# Mutational analysis of a minibinder against an archaeal HEPN domain protein

The surface that the binder covers on its target, an archaeal HEPN domain protein, is largely helical and mixes hydrophobic side chains with polar and charged ones. The 75-residue minibinder meets it with two helices and their connecting loop.

Target sequence: MSIKDLEKEGLIRRLPIDKIKVKDSFRLAERDIKTSRGLIKEDPDWAFSIAYNAILQAGRALMFSHGYRPVGKAQHVSVIRFVETSLSHEVSKAVTTFDMMRRKRHRAVYDTAGSISTLEAKNAITRAEELLEKIRTKLKENGFLEK

Starting binder sequence: SRERAEVRRALMRLYIELVDSGDPALQGNSAEQLAAAFSRLLELAKSGVDAEELVRGYKERGMTVAEIAQAIRRR

The two are predicted to dock like this:
């Protein structure tokens, strides 16, 4: 599976590279993951949902840095697939967590029961932080982030 | 509690719809801002305010997440 295969499947589309957009998307992810960790004890459902957004925005930053944007009705899946394809074996555990978080977030928002424990939120945030660090490294290597 | 779940649904739905739009400029500090509005909206819900309807009303007026969070905190 390649990035061009994702484009052929209609999951991503070309977008001119905008370094500011890349940096802003990643900085949003960094801010949101910090916020999520601060909320674990207060509201683990909320912390979990924010951590999911942090992963999504980091994945979008990675996609933007390659000159693509997500398209389709399931844009979150497009981002997940891109991250998996782009980073491959380095992130297989984190991608599994990301997809699990996508499904659980849907239940937390649209079902009546708050179902995310503090342990689940903490574990999800830890995996999100690991993924963000791998993406940060990639963005630095490719000249999108300083230091 | 039922009020806490109602408030969570109202604010999380708003947050997730913004996330799903995919525009980071529209998200701003929205996670932090909505978290800060949570306790006030919970107080309103316990006093009988329909939290989901209040938030929907703000959305229908075209308010941003920042404006909605601020409006909640001012009530």
């Amino acid at each position: 599976m390649s990035i061009k295969d994702l484009e052929k499947e209609g999951l991503i589309r070309r977008l001119p590279i905008d370094k500011i957009k890349v940096k802003d998307s990643f900085r949003l992810a960094e801010r949101d993951i910090k916020t999520s960790r601060g909320l674990i004890k207060e509201d683990p459902d909320w912390a979990f949902s924010i951590a999911y957004n942090a992963i999504l925005q980091a994945g979008r930053a990675l996609m933007f840095s390659h000159g693509y944007r997500p398209v389709g009705k399931a844009q979150h899946v497009s981002v997940i697939r891109f991250v998996e394809t782009s980073l491959s074996h380095e992130v297989s555990k984190a991608v599994t967590t990301f997809d699990m978080m996508r499904r659980k977030r849907h239940r937390a928002v649209y079902d009546t029961a708050g179902s995310i424990s503090t342990l689940e939120a903490k574990n999800a945030i830890t995996r999100a932080e690991e993924l963000l660090e791998k993406i940060r490294t990639k963005l630095k290597e490719n000249g999108f982030l300083e230091k | 509690s039922r009020e806490r779940a109602e408030v969570r649904r109202a604010l999380m739905r708003l947050y997730i719809e913004l996330v799903d739009s995919g525009d980071p400029a529209l998200q701003g500090n929205s996670a932090e801002q909505l978290a800060a509005a949570f306790s006030r909206l919970l107080e309103l819900a316990k006093s009988g305010v329909d939290a989901e309807e209040l938030v929907r009303g703000y959305k229908e007026r075209g308010m941003t997440v920042a404006e909605i969070a601020q409006a909640i905190r001012r009530r």

In the binder's first helix, Arg4 and Arg8 form salt bridges with target Asp43, and Arg8 also pairs with target Asp45. Leu11 and Met12 rest against target Trp46, while Tyr15 lies over target Ile50 and Asn53. The loop crosses target Ser25 and Leu28, and the second helix runs past target Arg31, Ile50, Trp46 and Leu39.

All structures and effects on binding described here are computational predictions, not measurements. Each candidate is built on and compared with the baseline, the best design so far. Residues belong to the binder unless assigned to the target.

## Valine 19 to isoleucine

With Ile19, predicted binding is essentially unchanged, and the mutation is not kept. Both side chains lie against target Asn53 from the first helix. Tyr15 gains a contact with target Trp46, but the additional carbon at position 19 appears to offer little.

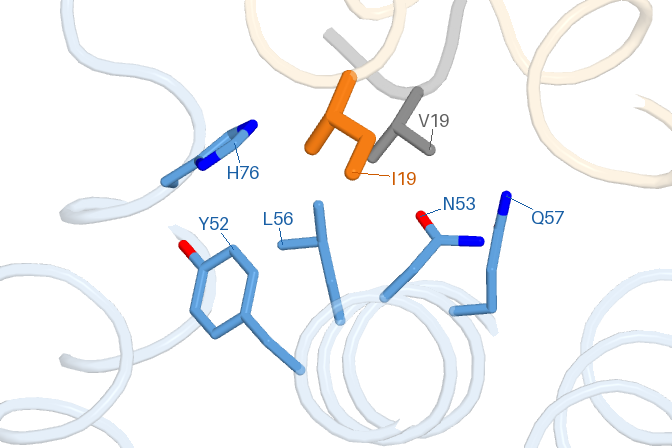
Valine 19 to isoleucine near target Asn53 and Gln57, with the old side chain gray, the new one orange and target residues blue. Here and below, any dashes link polar atoms that lie close in one sampled model; the text counts only contacts that most of the models share.

## Aspartate 23 to tryptophan, proline 24 to arginine and glutamine 27 to leucine

The candidate carrying Trp23, Arg24 and Leu27 ranks far lower. In the baseline loop, Pro24 touches target Ser25, Gln27 touches target Leu28, and Asp23 has no stable partner. The mutant cannot be placed reliably on the target, and no single mutation can be blamed.

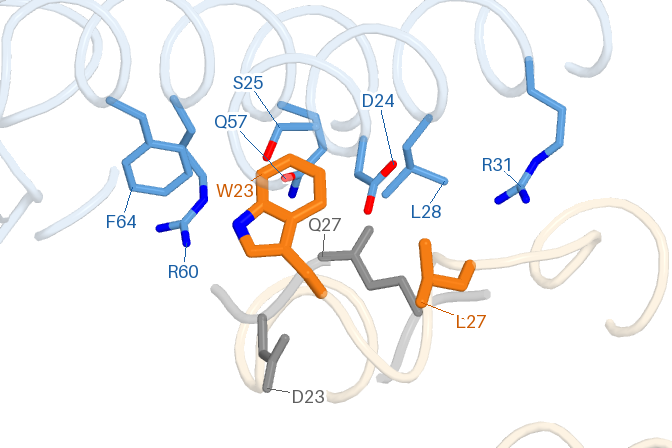
Aspartate 23 to tryptophan and glutamine 27 to leucine, overlaid on the earlier pose near target Ser25, Leu28 and Gln57.

## Leucine 11 to glycine

Glycine at position 11 is predicted to diminish binding greatly. Leu11 sits against target Trp46, and without it no dependable binding mode emerges. Glycine removes that hydrophobic side chain and probably also loosens the first helix.

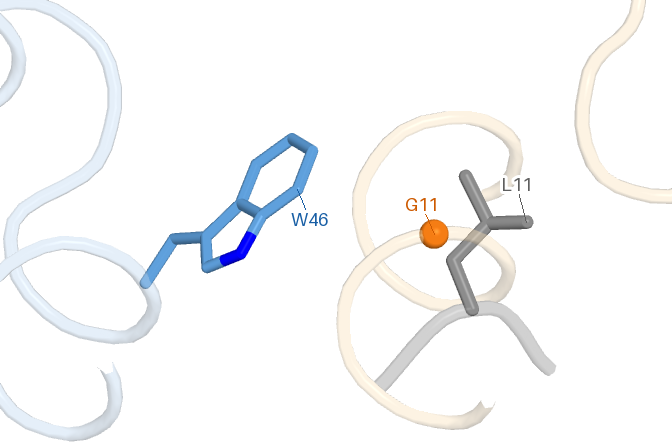
Leucine 11 to glycine beside target Trp46.

## Arginine 9 to glutamate, arginine 13 to phenylalanine and glycine 28 to glutamate

Predicted binding is sharply reduced by Glu9, Phe13 and Glu28 together. The two first-helix arginines only graze the region around target Val109, whereas the Gly28 backbone hydrogen-bonds to target Arg31. The new complex is uncertain; altered charge or lost loop flexibility could contribute.

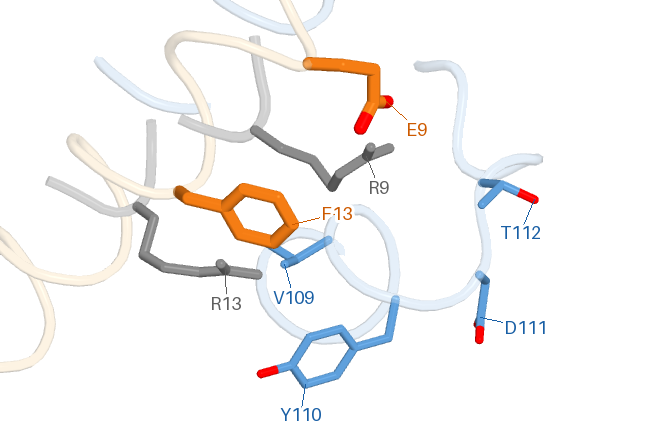
Arginine 9 to glutamate and arginine 13 to phenylalanine near target Val109 and Tyr110.

## Isoleucine 16 to valine, asparagine 29 to tyrosine and alanine 31 to aspartate

Combining Val16, Tyr29 and Asp31 reduces predicted binding. Originally, Ile16 contacts target Arg105 and Val109, Asn29 hydrogen-bonds to target Arg31, and Ala31 meets target Ile50. A carboxylate beside that isoleucine is plausibly unfavorable, although the candidate yields no trustworthy geometry.

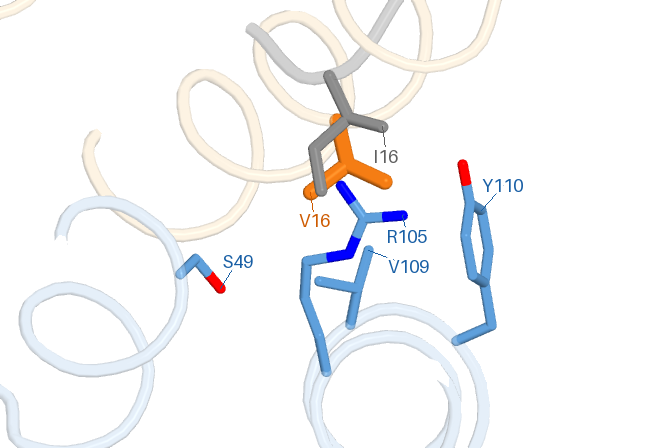
Isoleucine 16 to valine near target Arg105 and Val109.

## Alanine 5 to valine, aspartate 23 to asparagine and proline 24 to serine

Val5, Asn23 and Ser24 leave predicted binding about the same and are not adopted. Val5 reaches target Ala113, where alanine only skimmed target Thr112. Ser24 loosens the loop's contact with target Ser25, and position 23 remains unengaged. A small gain and a small loss may cancel.

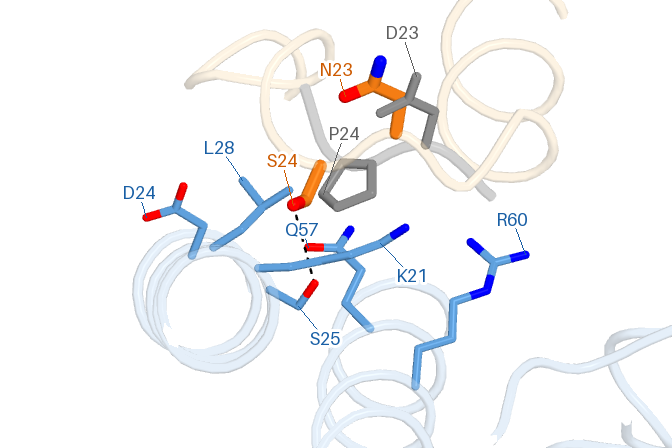
Proline 24 to serine and aspartate 23 to asparagine near target Asp24, Ser25 and Leu28.

## Methionine 12 to tyrosine

Tyrosine at position 12 improves predicted binding, and this candidate becomes the baseline. It retains methionine's contacts with target Trp46 and Val109, adds target Ser49, Asn53 and Arg105, and hydrogen-bonds to that asparagine. A hydroxyl-tipped ring seems well suited to this partly hydrophobic, partly polar site. Nearby, Ala5, Arg8 and Arg9 gain contacts with target Thr112, Ala108 and Val109, respectively, while Ile16 loses its packing.

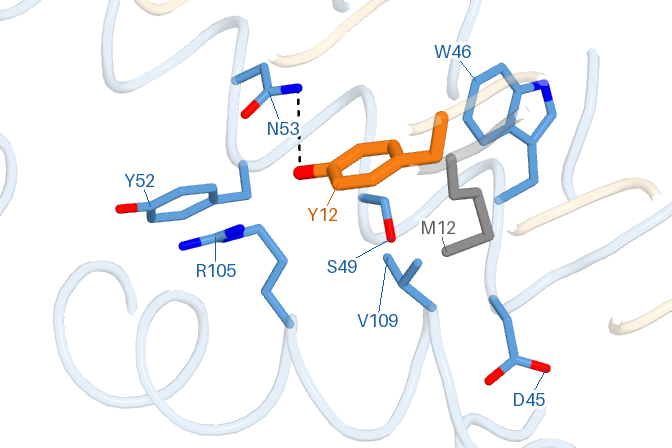
Methionine 12 to tyrosine among target Trp46, Ser49, Asn53, Arg105 and Val109.

## Valine 19 to glutamate

The Glu19 candidate ranks far below the new baseline. Val19 lies against target Asn53, with backbone hydrogen bonds to target Gln57 and Arg60. Glutamate gives no convincing arrangement. Since isoleucine was tolerated earlier, the likely difficulty is partly burying a charge where a nonpolar group fits.

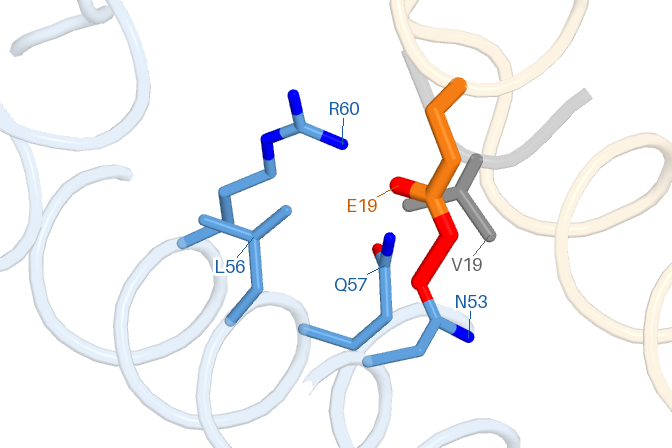
Valine 19 to glutamate near target Asn53, Leu56, Gln57 and Arg60.

## Proline 24 to phenylalanine

Phenylalanine at position 24 strongly reduces predicted binding. Proline contacts target Asp24 and Ser25, but the aromatic ring instead meets target Leu28 and Gln57, and the binder shifts. Although Tyr12 and Tyr15 gain hydrogen bonds, Arg4 loses its salt bridge to target Asp43, and Ala5 and Arg9 lose packing. Bulk in the loop may therefore displace the far end of the first helix.

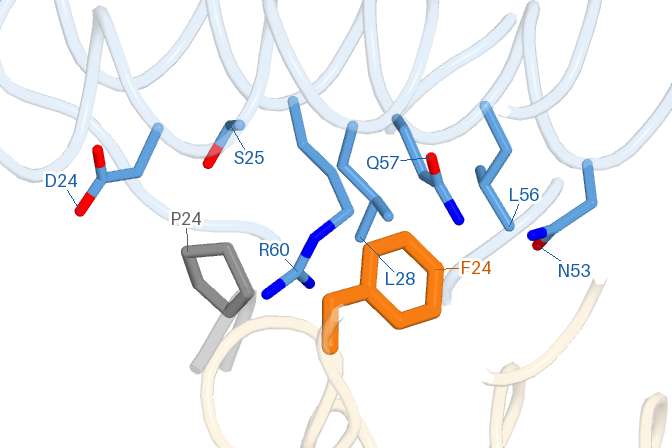
Proline 24 to phenylalanine near target Asp24, Ser25, Leu28 and Gln57.

## Tyrosine 12 to valine, tyrosine 15 to phenylalanine and glutamine 27 to histidine

Together, Val12, Phe15 and His27 are predicted to diminish binding severely. The replaced side chains hydrogen-bond to target Asn53, Asp32 and Gln57, respectively, and Tyr12 also packs broadly. Disturbing all of these at once may explain why no reliable complex is obtained.

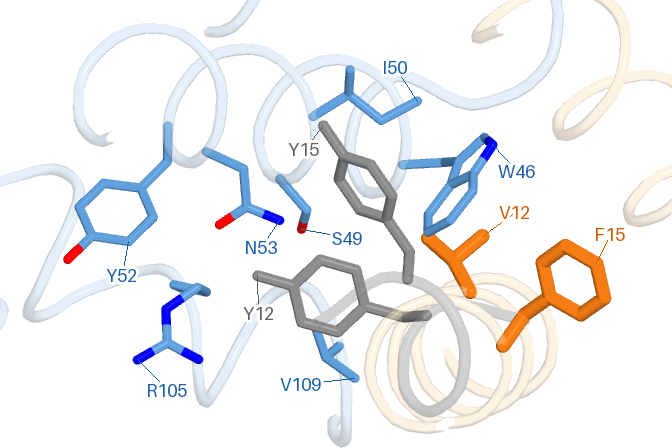
Tyrosine 12 to valine and tyrosine 15 to phenylalanine, overlaid on the earlier pose near target Trp46, Ile50 and Asn53.

## Glutamine 27 to threonine, glutamate 32 to lysine and alanine 35 to valine

With Thr27, Lys32 and Val35, the candidate ranks much lower. Thr27 keeps the hydrogen bond to target Gln57 but leaves target Leu28, and Lys32 finds no steady partner. Val35 touches target Trp46 as well as Leu39. The binder moves, giving up first-helix contacts with target Ala108, Val109 and Thr112, which may outweigh new hydrogen bonds from Tyr12 and Tyr15.

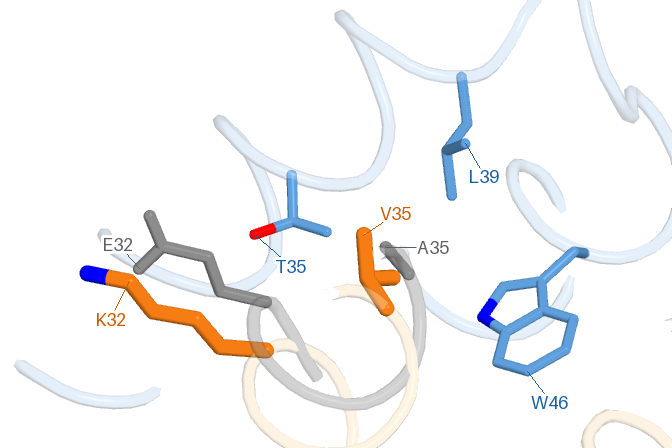
Alanine 35 to valine and glutamate 32 to lysine near target Thr35, Leu39 and Trp46.

## Arginine 4 to glutamate, alanine 31 to threonine and leucine 34 to arginine

Predicted binding falls steeply with Glu4, Thr31 and Arg34. The binder's placement is unresolved, so explanations are tentative. Glu4 could repel target Asp43, the former salt-bridge partner, Thr31 could crowd target Ile50, and Arg34 introduces charge where leucine lightly touched target Trp46.

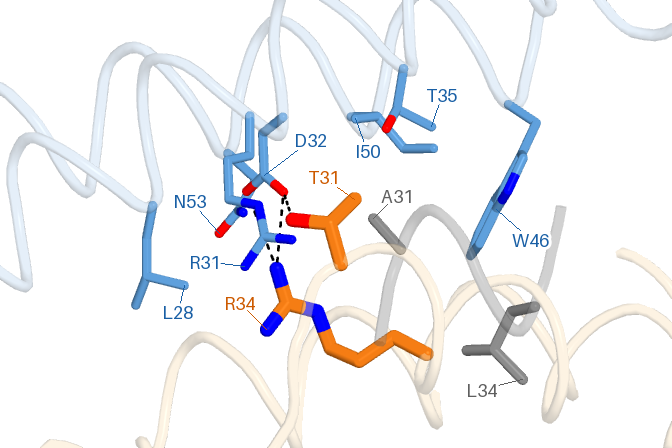
Alanine 31 to threonine and leucine 34 to arginine near target Thr35, Trp46 and Ile50.

## Alanine 5 to asparagine

The Asn5 candidate ranks lower. Alanine rests against target Thr112, whereas asparagine makes no lasting contact, suggesting that a polar amide suits this spot less well. Arg9 also loses its packing against target Tyr110, as does Tyr12 against target Asn53.

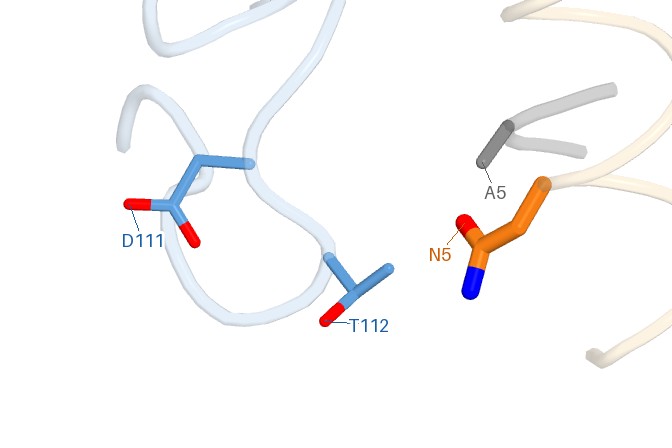
Alanine 5 to asparagine beside target Asp111 and Thr112.

## Arginine 9 to alanine, arginine 13 to leucine and alanine 31 to glycine

Introducing Ala9, Leu13 and Gly31 greatly reduces predicted binding. In the baseline, Arg9 lies along target Val109 and Tyr110, Arg13 is peripheral, and Ala31 contacts target Ile50. The mutant has no well-defined position, possibly because shortening residues 9 and 31 removes packing from both helices.

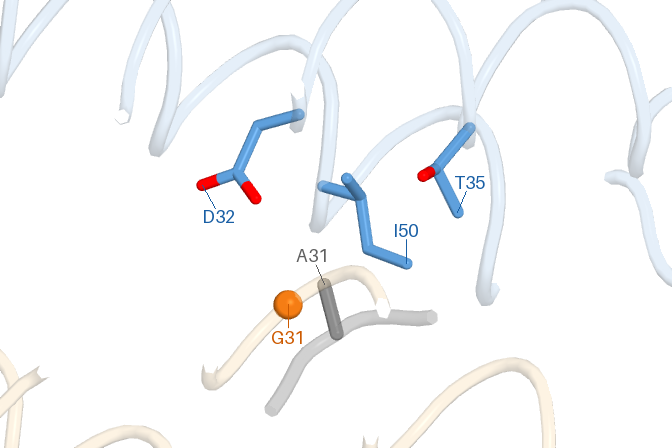
Alanine 31 to glycine near target Asp32, Thr35 and Ile50.

## Leucine 34 to isoleucine

Isoleucine at position 34 is predicted to diminish binding. It engages target Trp46 more fully than leucine does, but Tyr12 no longer packs against target Asn53, and Gln27 loses its hydrogen bond to target Gln57. Closer contact on the second helix apparently comes at a cost elsewhere.

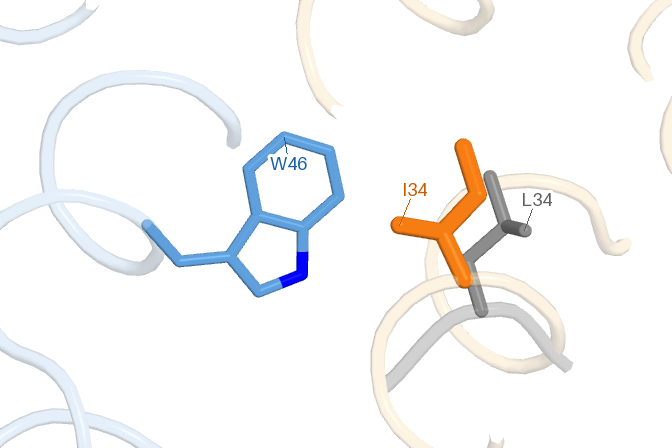
Leucine 34 to isoleucine beside target Trp46.

## Alanine 5 to isoleucine, arginine 9 to lysine and alanine 35 to serine

Ile5, Lys9 and Ser35 are predicted to boost binding greatly, and all three join Tyr12 in the baseline. Ile5 offers target Thr112 a larger nonpolar surface, while Lys9 keeps the contact with target Tyr110 but not Val109. Ser35 stays against target Leu39 and adds a hydrogen bond to target Trp46 with little extra bulk.

The Gly22 backbone also gains a hydrogen bond to target Gln57, although Tyr15 loses one to target Asp32 and Tyr12 loses packing against target Asn53. Both the larger Ile5 and the Ser35 hydroxyl are plausible contributors, but their effects cannot be separated from each other or from that of Lys9.

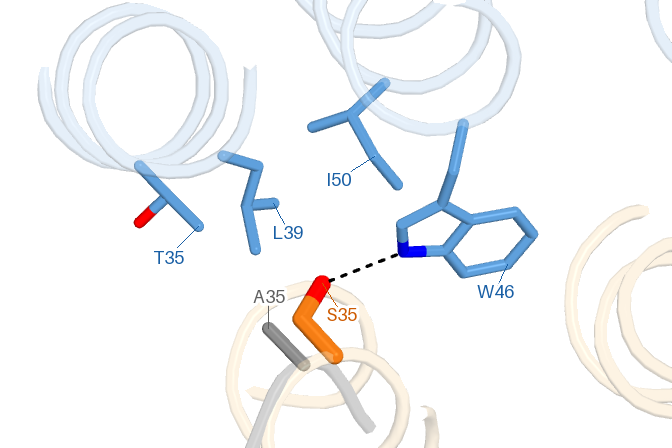
Alanine 35 to serine near target Leu39 and Trp46.

## Arginine 4 to leucine, arginine 8 to methionine and lysine 9 to phenylalanine

The candidate with Leu4, Met8 and Phe9 ranks far lower. These hydrophobic residues replace both arginines that pair with the acidic patch at target Asp43 and Asp45, along with the lysine against target Tyr110. No credible docking remains, consistent with a need for complementary charge.

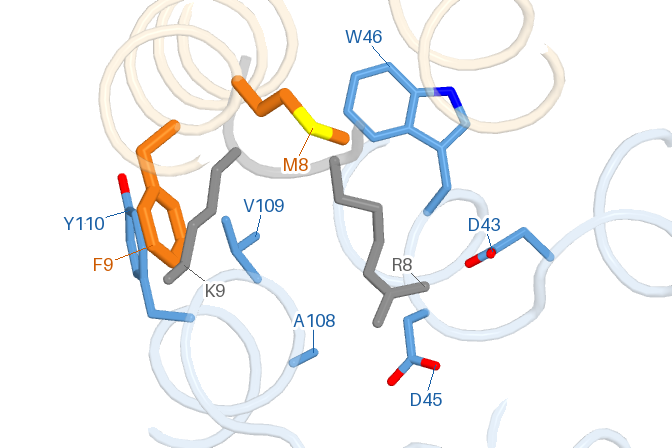
Arginine 8 to methionine and lysine 9 to phenylalanine, overlaid on the earlier pose near target Asp43, Asp45 and Tyr110.

## Lysine 9 to tyrosine, aspartate 20 to glutamate and asparagine 29 to aspartate

Predicted binding is much reduced with Tyr9, Glu20 and Asp29. Beforehand, Lys9 meets target Tyr110, Asp20 hydrogen-bonds to target His76 and, through its backbone, target Gln75, and Asn29 bonds to target Arg31. The resulting model is too uncertain for its contacts to explain the loss.

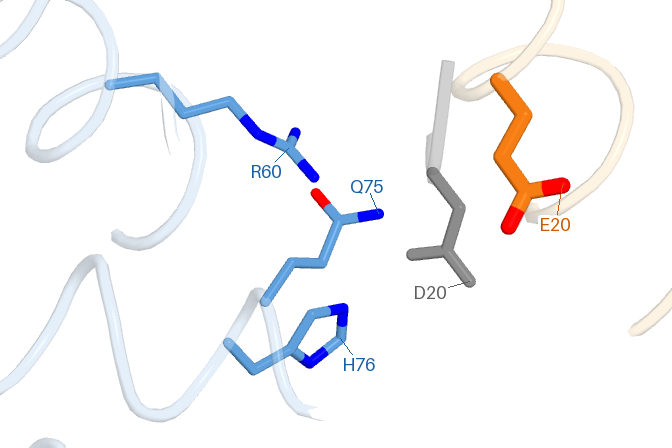
Aspartate 20 to glutamate, overlaid on the earlier pose near target Arg60, Gln75 and His76.

## Arginine 4 to asparagine

Asparagine at position 4 sharply reduces predicted binding. Shorter and neutral, it keeps neither the salt bridge to target Asp43 nor the hydrogen bond to the backbone of target Glu42. The binder shifts, and Gly22, Phe38 and Ser39 lose contacts with target Gln57, Asp43 and Glu42, respectively. Arg4 thus appears to help hold the whole binder in register.

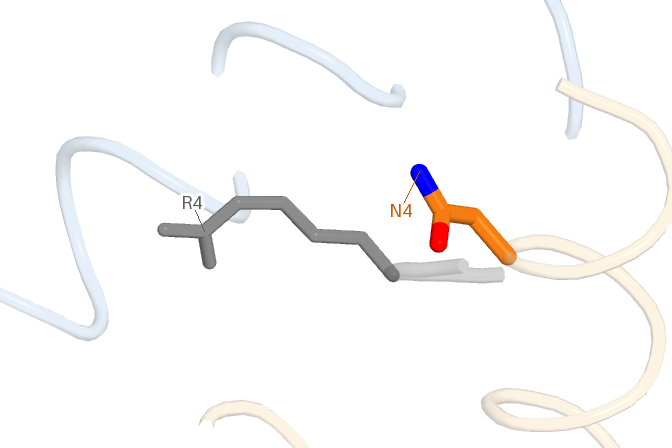
Arginine 4 to asparagine, with the earlier binder overlaid on the candidate's pose and no target residue near enough to draw.

## The final design and the preferences of the target

The best design combines methionine 12 to tyrosine with alanine 5 to isoleucine, arginine 9 to lysine and alanine 35 to serine. It ranks far higher than the starting binder, and its interface is predicted with confidence.

Final binder sequence: SRERIEVRKALYRLYIELVDSGDPALQGNSAEQLSAAFSRLLELAKSGVDAEELVRGYKERGMTVAEIAQAIRRR

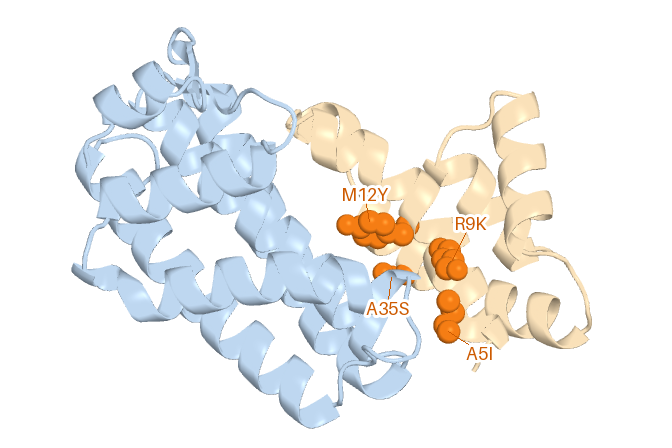
The final complex, with the target pale blue, the binder pale orange and side chains that differ from the start as orange spheres.

The predictions favor a first helix that presents arginines at positions 4 and 8 to the acidic patch at target Asp43 and Asp45, with the more direct evidence for Arg4. At the center, they favor leucine at 11 against target Trp46 and tyrosine at 12, which combines broad packing with hydrogen bonds to target Asn53 and Arg105. Tyr15 covers target Ile50, and aliphatic side chains suit positions 5 and 19.

In the loop and second helix, the favored design has proline at 24, glutamine at 27, alanine at 31, leucine at 34 and a small hydrogen-bonding serine at 35, although positions 27, 31 and 35 are only varied alongside others. The predictions argue against removing the charge at 4 or the side chain at 11, and against asparagine at 5, glutamate at 19, a bulky aromatic at 24 or isoleucine at 34. Added contacts appear useful chiefly when the binder stays seated across the rest of the surface.